The chemical problem at this site is how to cover a helix that offers little to grip. The target is the urease accessory protein UreE from Clostridium, possibly a single domain of it. Its helix mixes small residues (A15, G18, A21, G25) with greasy methionines and polar K19, H22 and N26, while F33 and an H28-L29-P30 loop lie alongside. A binder has to fit these shallow surfaces while accommodating their polar neighbours.

Target sequence: MALYKVFVVTADTMAEMGKIAHSLGNRHLPAQFQDGKMLLQYDERIEEILKSAHIEYKLDEVSLEVAFRDIDSDHIH

The starting design is a 72-residue minibinder: MKNKKVSAADMKKIHEAVDEVFERRGITDEFLEVKVRGYAYAEAYGDADVNFDSEHAAEVKEVAREVVEALQ

The predicted pose of the binder on its target:
């Protein structure tokens, strides 16, 4: 069982969480939903996006049911 | 009640409903799935009609409403 370093996105309300999830999908950022958590692959470029968009997150290590796919470099700079 | 606080149980219910609907429709687009989850969170538990600005907004809304119906 392998642990993966991830960003765990946090929000106060389900509506806010939904807005964040929709924004991530529009940006084509890989996201997974596991154990009631919204997870993003650990990557410096993704962290900068989260900070610039003022999305709250925590670092954690989790076992993933499905590994993150490779980040599309055309959507990450 | 609308505008509900984030809870693991509610996120799991949406996760399961999305899996069911996407399997039934044969949808495999992972970014569409994330957008649909977002609409579903807001539609099912939010305090107002969801109207996010997005590519394919009509499809996302249609699928998300089916997801919310599956939560019954």
């Amino acid at each position: 069982m392998a642990l993966y370093k991830v960003f765990v996105v946090t929000a106060d309300t389900m509506a806010e969480m939904g807005k964040i999830a929709h924004s991530l999908g529009n940006r084509h950022l890989p996201a997974q939903f596991q154990d009631g958590k919204m997870l993003l692959q650990y990557d410096e470029r993704i962290e900068e996006i989260l900070k610039s968009a003022h999305i709250e997150y925590k670092l954690d290590e989790v076992s993933l049911e499905v590994a993150f796919r490779d980040i599309d470099s055309d959507h990450i700079h | 009640m609308k505008n509900k606080k984030v809870s693991a149980a509610d996120m799991k219910k949406i996760h399961e409903a999305v899996d069911e609907v996407f399997e039934r429709r044969g949808i495999t687009d992972e970014f569409l799935e994330v957008k649909v989850r977002g609409y579903a969170y807001a539609e099912a538990y939010g305090d107002a009609d969801v109207n996010f600005d997005s590519e394919h907004a009509a499809e996302v809304k249609e699928v998300a409403r089916e997801v919310v119906e599956a939560l019954q």

All the structures and binding effects here are computed, so however plausible they look, none has been measured.

## Candidate 1: R37->Y and F52->W

With R37->Y and F52->W, predicted affinity stays about level with the starting design. Binder position 37, in helix 2, lies against target F33 as either arginine or tyrosine. In a binder loop, W52 covers target G18, K19 and H22, just as F52 does. The new rings seem to do the old jobs, though opposing effects could cancel. Neither mutation is kept.

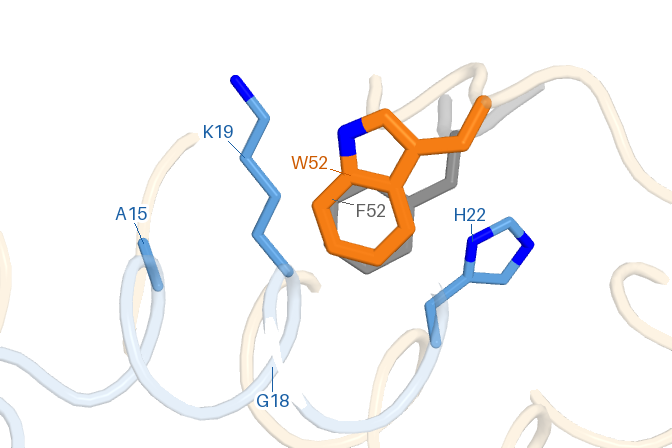
F52->W beside target A15, G18, K19 and H22, with the old side chain gray, the new one orange and the target's residues blue. Throughout, dashed lines are the polar contacts of just the one model drawn; only those that persist from model to model count as bonds in the text.

## Candidate 2: F31->W

F31->W is a probable impairment on this target. In binder helix 2, F31 rests on target H28 and L29, and tryptophan extends that reach to P30. However, binder V34 loses target A21 and F33, and binder Y39 loses H22. The bigger ring may gain its extra surface by unseating the rest of the helix, so F31 stays.

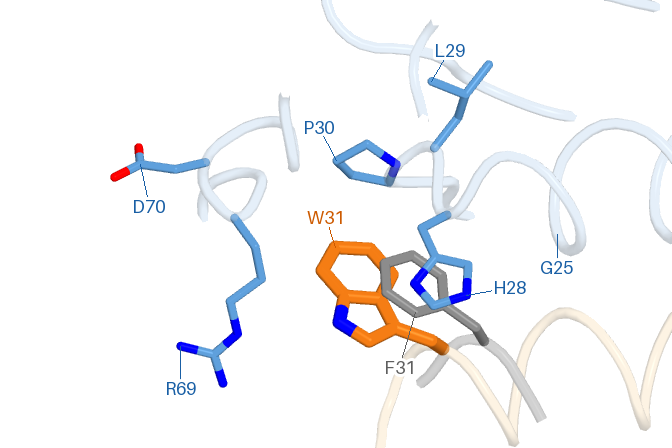
F31->W with target G25, H28, L29, P30 and R69.

## Candidate 3: N3->I and Y39->G

Carrying N3->I and Y39->G, the binder is predicted to bind far less readily. Originally, its loop residue N3 grazes target T13 and its Y39 leans on target H22; the mutant cannot be placed reliably. Glycine removes a ring and tends to destabilize helices, making it a plausible culprit in helix 2, but the two effects cannot be separated. Both are dropped.

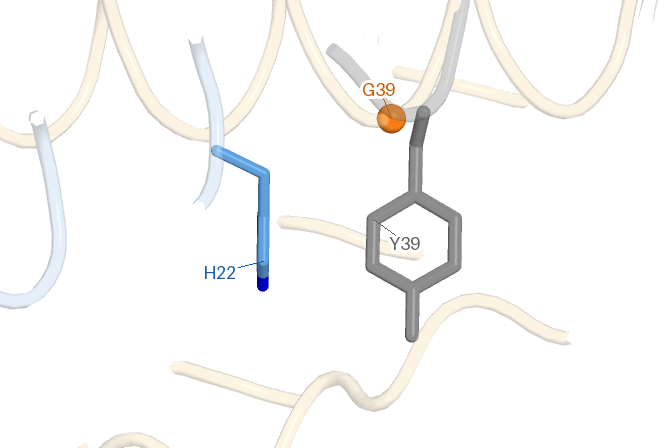
Y39->G next to target H22.

## Candidate 4: K35->Q

The K35->Q variant probably binds less strongly. From binder helix 2, K35 lies across target H22, G25 and N26. Glutamine is shorter and uncharged, and the model finds no convincing arrangement of the complex with it. Lysine's reach or charge may matter here, and it is retained.

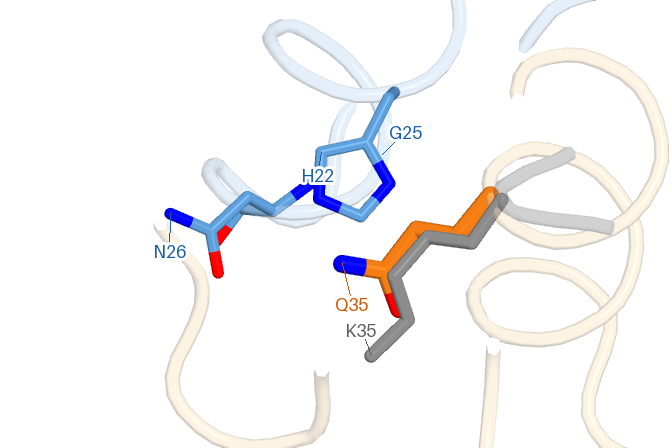
K35->Q alongside target H22, G25 and N26.

## Candidate 5: G38->T

With G38->T, predicted affinity sinks far below the best design so far. G38, in binder helix 2, only brushes target G18, A21 and H22, and threonine leaves the binding mode uncertain. The likely explanation is that glycine lets the two helices approach closely, leaving no room for a branched side chain. A residue can matter for the space it leaves, and G38 stays.

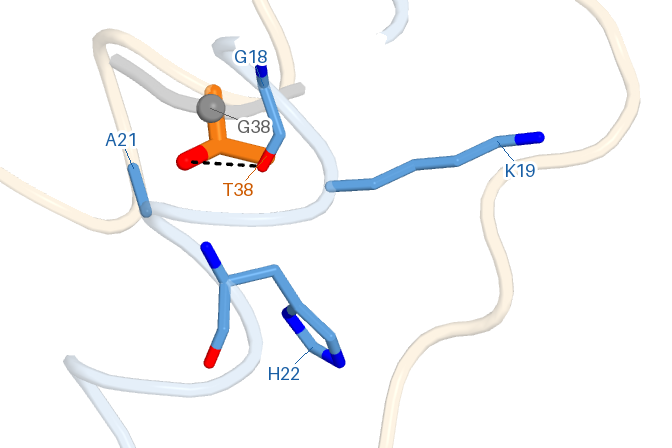
G38->T facing target G18, K19, A21 and H22.

## Candidate 6: V34->L

For V34->L, the prediction is an improvement. Valine in binder helix 2 touches target A21, G25 and F33. Leucine gives up A21, keeps the other two and reaches L24 and A31, while binder F31 picks up target G25 and P30. The longer side chain apparently fills this hydrophobic patch better, and leucine also suits helices better than valine. This becomes the best design so far.

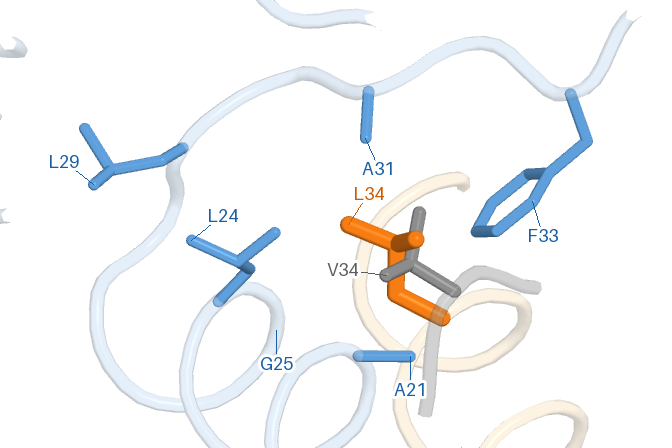
V34->L among target A21, L24, G25, L29, A31 and F33.

## Candidate 7: F52->L

Given F52->L, the binder is expected to engage the target less readily. Leucine in this binder loop still meets target K19 and H22 but no longer reaches G18. Glycine leaves a flat patch of backbone exposed, which a broad ring probably covers better. That would fit tryptophan being tolerated in candidate 1. F52 is retained.

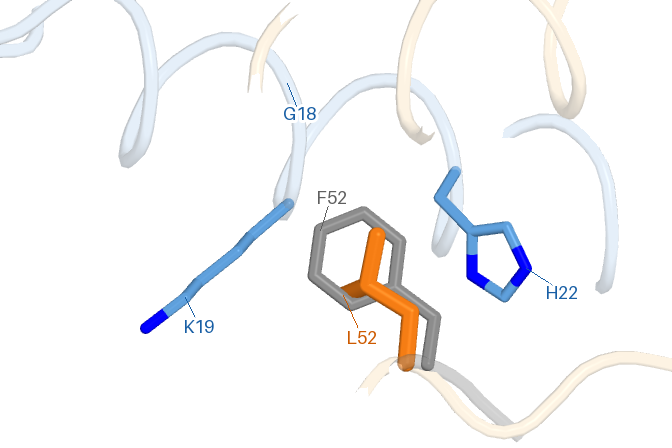
F52->L against target G18, K19 and H22.

## Candidate 8: K35->Y and Y41->F

The variant with K35->Y and Y41->F probably binds much less strongly. In the best design so far, binder K35 contacts target H22 and G25, and binder Y41 covers target M14, M17 and G18. With both helix 2 residues changed, no dependable complex emerges. Replacing lysine again looks costly, but the missing tyrosine hydroxyl may contribute too. Both mutations are discarded.

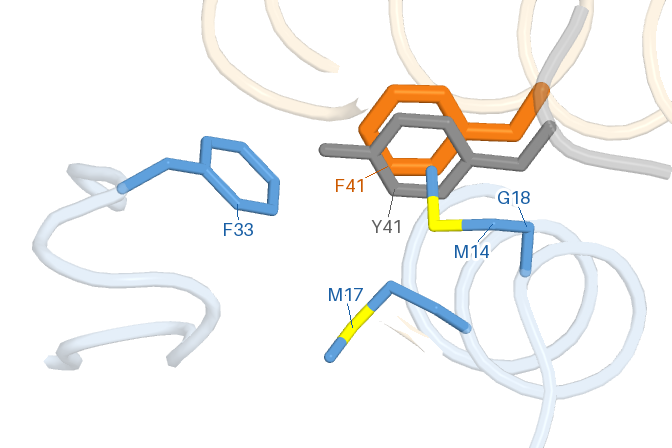
Y41->F, one of the two mutations, with target M14, M17, G18 and F33.

## Candidate 9: H56->N

The H56->N variant's affinity probably rises above the best design so far. Neither residue at this binder loop position makes lasting contact with the target, and binder Y39 and S54 actually stop packing against target H22. The contacts do not explain the gain; an effect on the loop's own shape is possible. N56 is carried forward with L34.

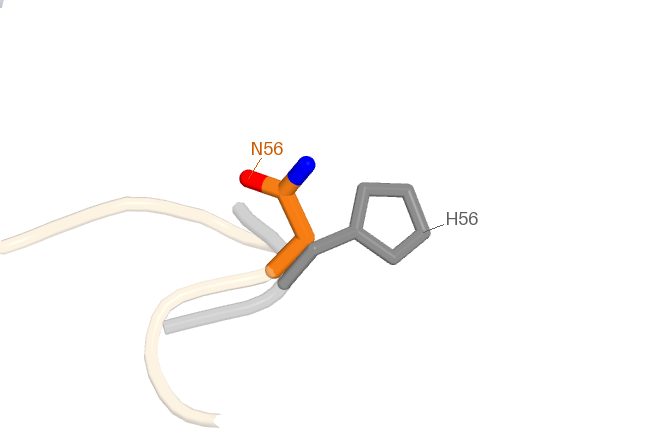
H56->N, with no target residue close enough to be drawn.

## Candidate 10: K5->P and H15->E

K5->P together with H15->E is a probable improvement. Binder loop position 5 skims target D12, T13 and M14 before and after, and position 15 in binder helix 1 stays at the fringe of target F33. No new contact accounts for the result. Proline may stiffen the loop between binder K4 and V6, whose backbones hydrogen-bond to the target, but the glutamate could equally be responsible. Both are kept.

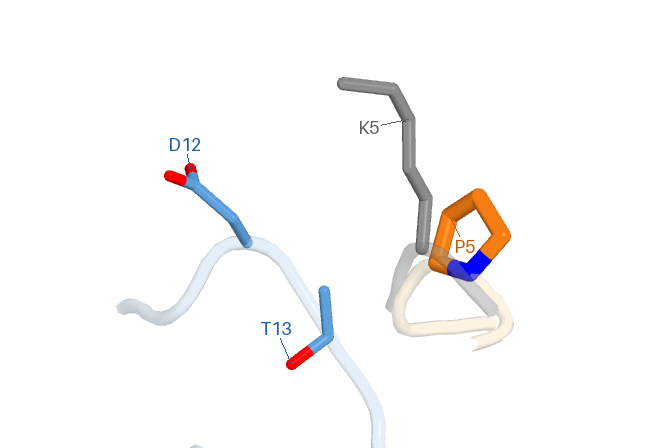
K5->P near target D12 and T13.

## Candidate 11: F31->L and F52->L

With F31->L and F52->L, the binder is predicted to bind far less readily. Binder F31 spans target G25, H28, L29 and P30, whereas L31 keeps only H28. Binder L52 holds H22 but loses G18 and K19. Hydrogen bonds from binder V6 to target D12 and from binder K35 to target N26 also disappear. F52->L was already unfavorable alone, and shrinking both rings plausibly loosens the whole interface. Neither is adopted.

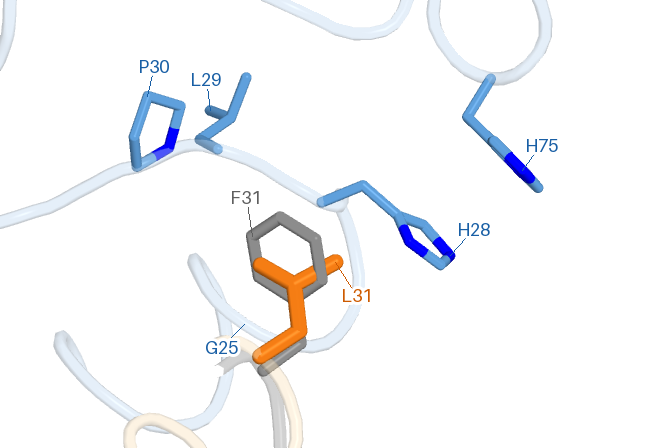
F31->L with target G25, H28, L29, P30 and H75.

## Candidate 12: E30->M

The E30->M variant probably binds about as strongly as the best design so far. E30, in binder helix 2, forms a salt bridge with target R69, while methionine merely grazes target P30. The ion pair seems to contribute little, perhaps because water competes well for charges at the edge of an interface. With nothing gained, E30 stays.

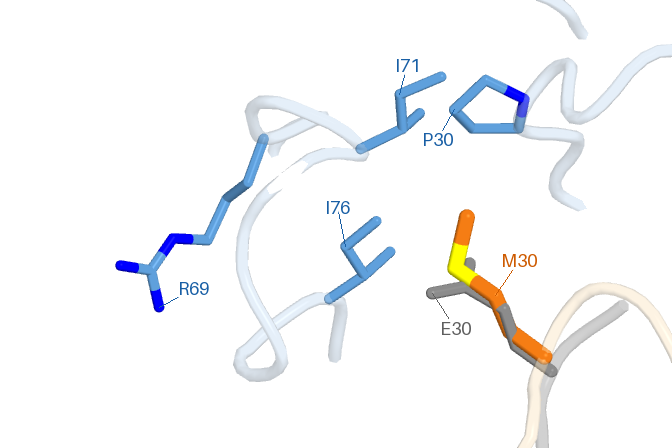
E30->M near target P30, R69, I71 and I76.

## Candidate 13: Y41->F

With Y41->F alone, affinity probably falls below the best design so far. The binder's phenylalanine keeps tyrosine's contacts with target M14, M17 and G18 and adds F33, though binder F31 loses target G25. These changes do not clearly explain the decline. The hydroxyl may help position the ring, although no hydrogen bond from it to the target is seen. Y41 is retained.

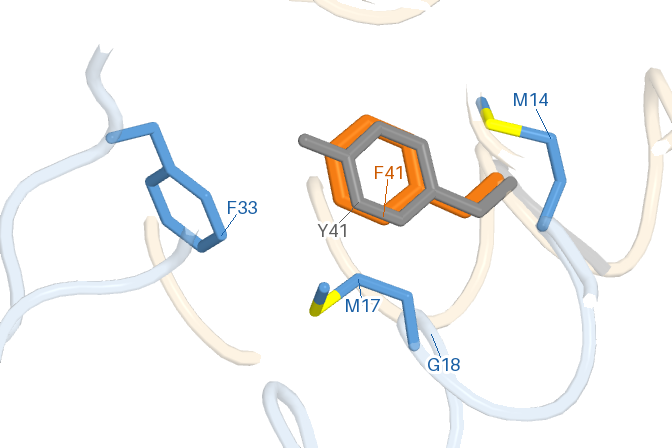
Y41->F beside target M14, M17, G18 and F33.

## Candidate 14: D10->P and D53->P

D10->P plus D53->P is a probable improvement. Position 10 in binder helix 1 still rests on target M14, which binder V6 now touches again. Binder loop position 53 keeps its backbone hydrogen bond to target N26. The prolines may hold the backbone nearer its bound shape, or removing two negative charges may help; neither mutation can be credited alone. Both join the best design so far.

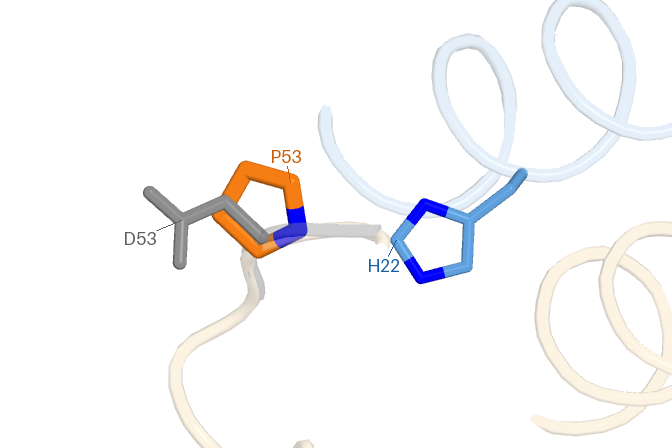
D53->P near target H22.

## Candidate 15: P53->Q

After P53->Q, the binder is expected to bind much as before. Its backbone hydrogen bond to target N26 survives with glutamine, as it does with aspartate and proline. Proline's rigidity therefore seems unnecessary at this loop position, which is reasonable for a contact made by the main chain. P53 remains in place.

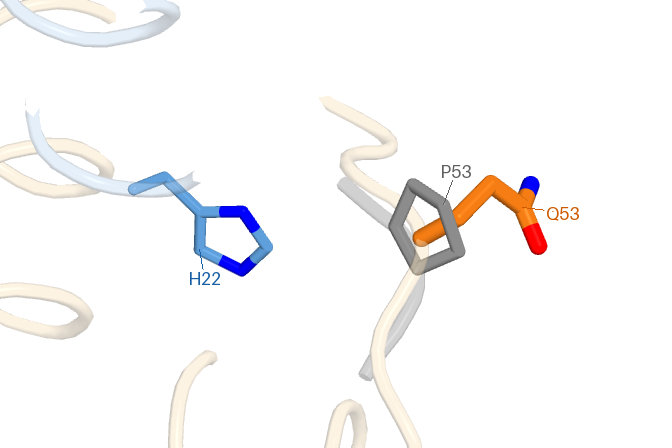
P53->Q near target H22.

## Candidate 16: N3->S and K35->E

The variant with N3->S and K35->E probably binds far less strongly. Binder S3 sits closer against target T13 than asparagine does and hydrogen-bonds to the backbone of target A15. Binder E35 still lies over H22, G25 and N26, but its hydrogen bond goes to the N26 backbone, and binder P53 loses its own bond to N26. Charge reversal is the likelier cause, given the other replacements of K35, though it is not isolated here. Both are dropped.

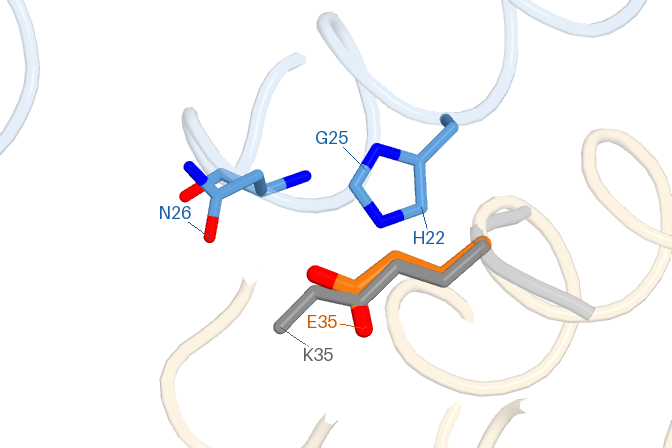
K35->E with target H22, G25 and N26.

## Candidate 17: S7->Y and P53->I

With S7->Y and P53->I, predicted affinity drops far below the best design so far. Binder S7 only skirts target M14 and G36, whereas Y7 lies on A11, T13 and M14 and hydrogen-bonds to the A11 backbone. Binder I53 preserves the bond to target N26. However, the backbone bonds from binder K4 to target M14 and from binder V6 to target D12 are lost. The bulky ring may displace the N-terminal loop, although isoleucine could share the blame. Neither is kept.

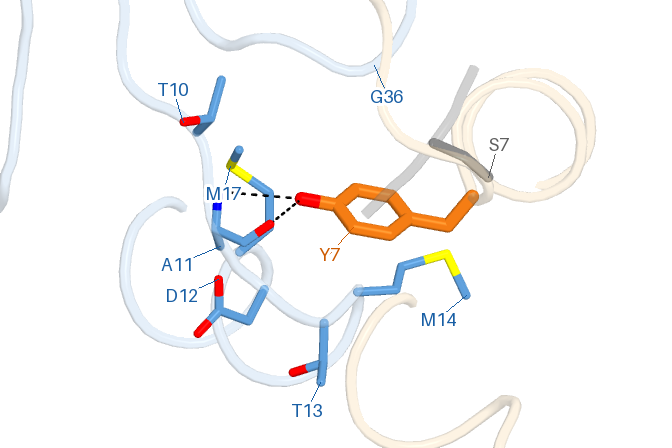
S7->Y among target T10, A11, D12, T13, M14, M17 and G36.

## The resulting design

The overall best is candidate 14, carrying K5->P, D10->P, H15->E, V34->L, D53->P and H56->N. It is predicted to bind far better than the starting design, with a confidently modelled interface.

Final sequence: MKNKPVSAAPMKKIEEAVDEVFERRGITDEFLELKVRGYAYAEAYGDADVNFPSENAAEVKEVAREVVEALQ

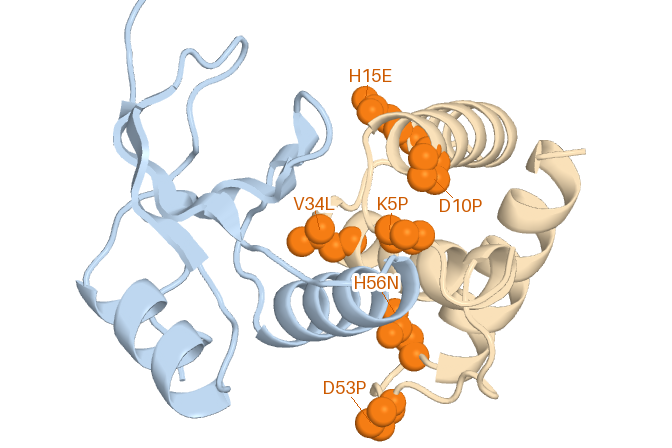
The whole final complex, with the target pale blue, the binder pale orange and side chains that differ from the start as orange spheres.

## What this target wants

The predictions favor a closely fitted binder helix 2. It has leucine at 34 for the target patch of L24, G25, A31 and F33, phenylalanine at 31 for the H28-P30 loop, and lysine at 35 across H22 and N26. Glycine at 38 leaves room, and tyrosine at 41 covers target M14, M17 and G18. From the following loop, an aromatic ring at 52 suits target G18, K19 and H22.

Backbone hydrogen bonds complete the modelled interface, linking binder K4, V6 and position 53 to target M14, D12 and N26, respectively, while binder P10, M11 and Y45 gather around M14. N56 is favored without direct contact, as are the pairs P5 with E15 and P10 with P53. Binder positions 30 and 53 appear to tolerate some change.

The predictions argue against filling the space at 38, resizing F31, swapping F52 for leucine, removing the Y41 hydroxyl or replacing K35. They also warn against extra contacts that come at the cost of existing helix packing or backbone hydrogen bonds.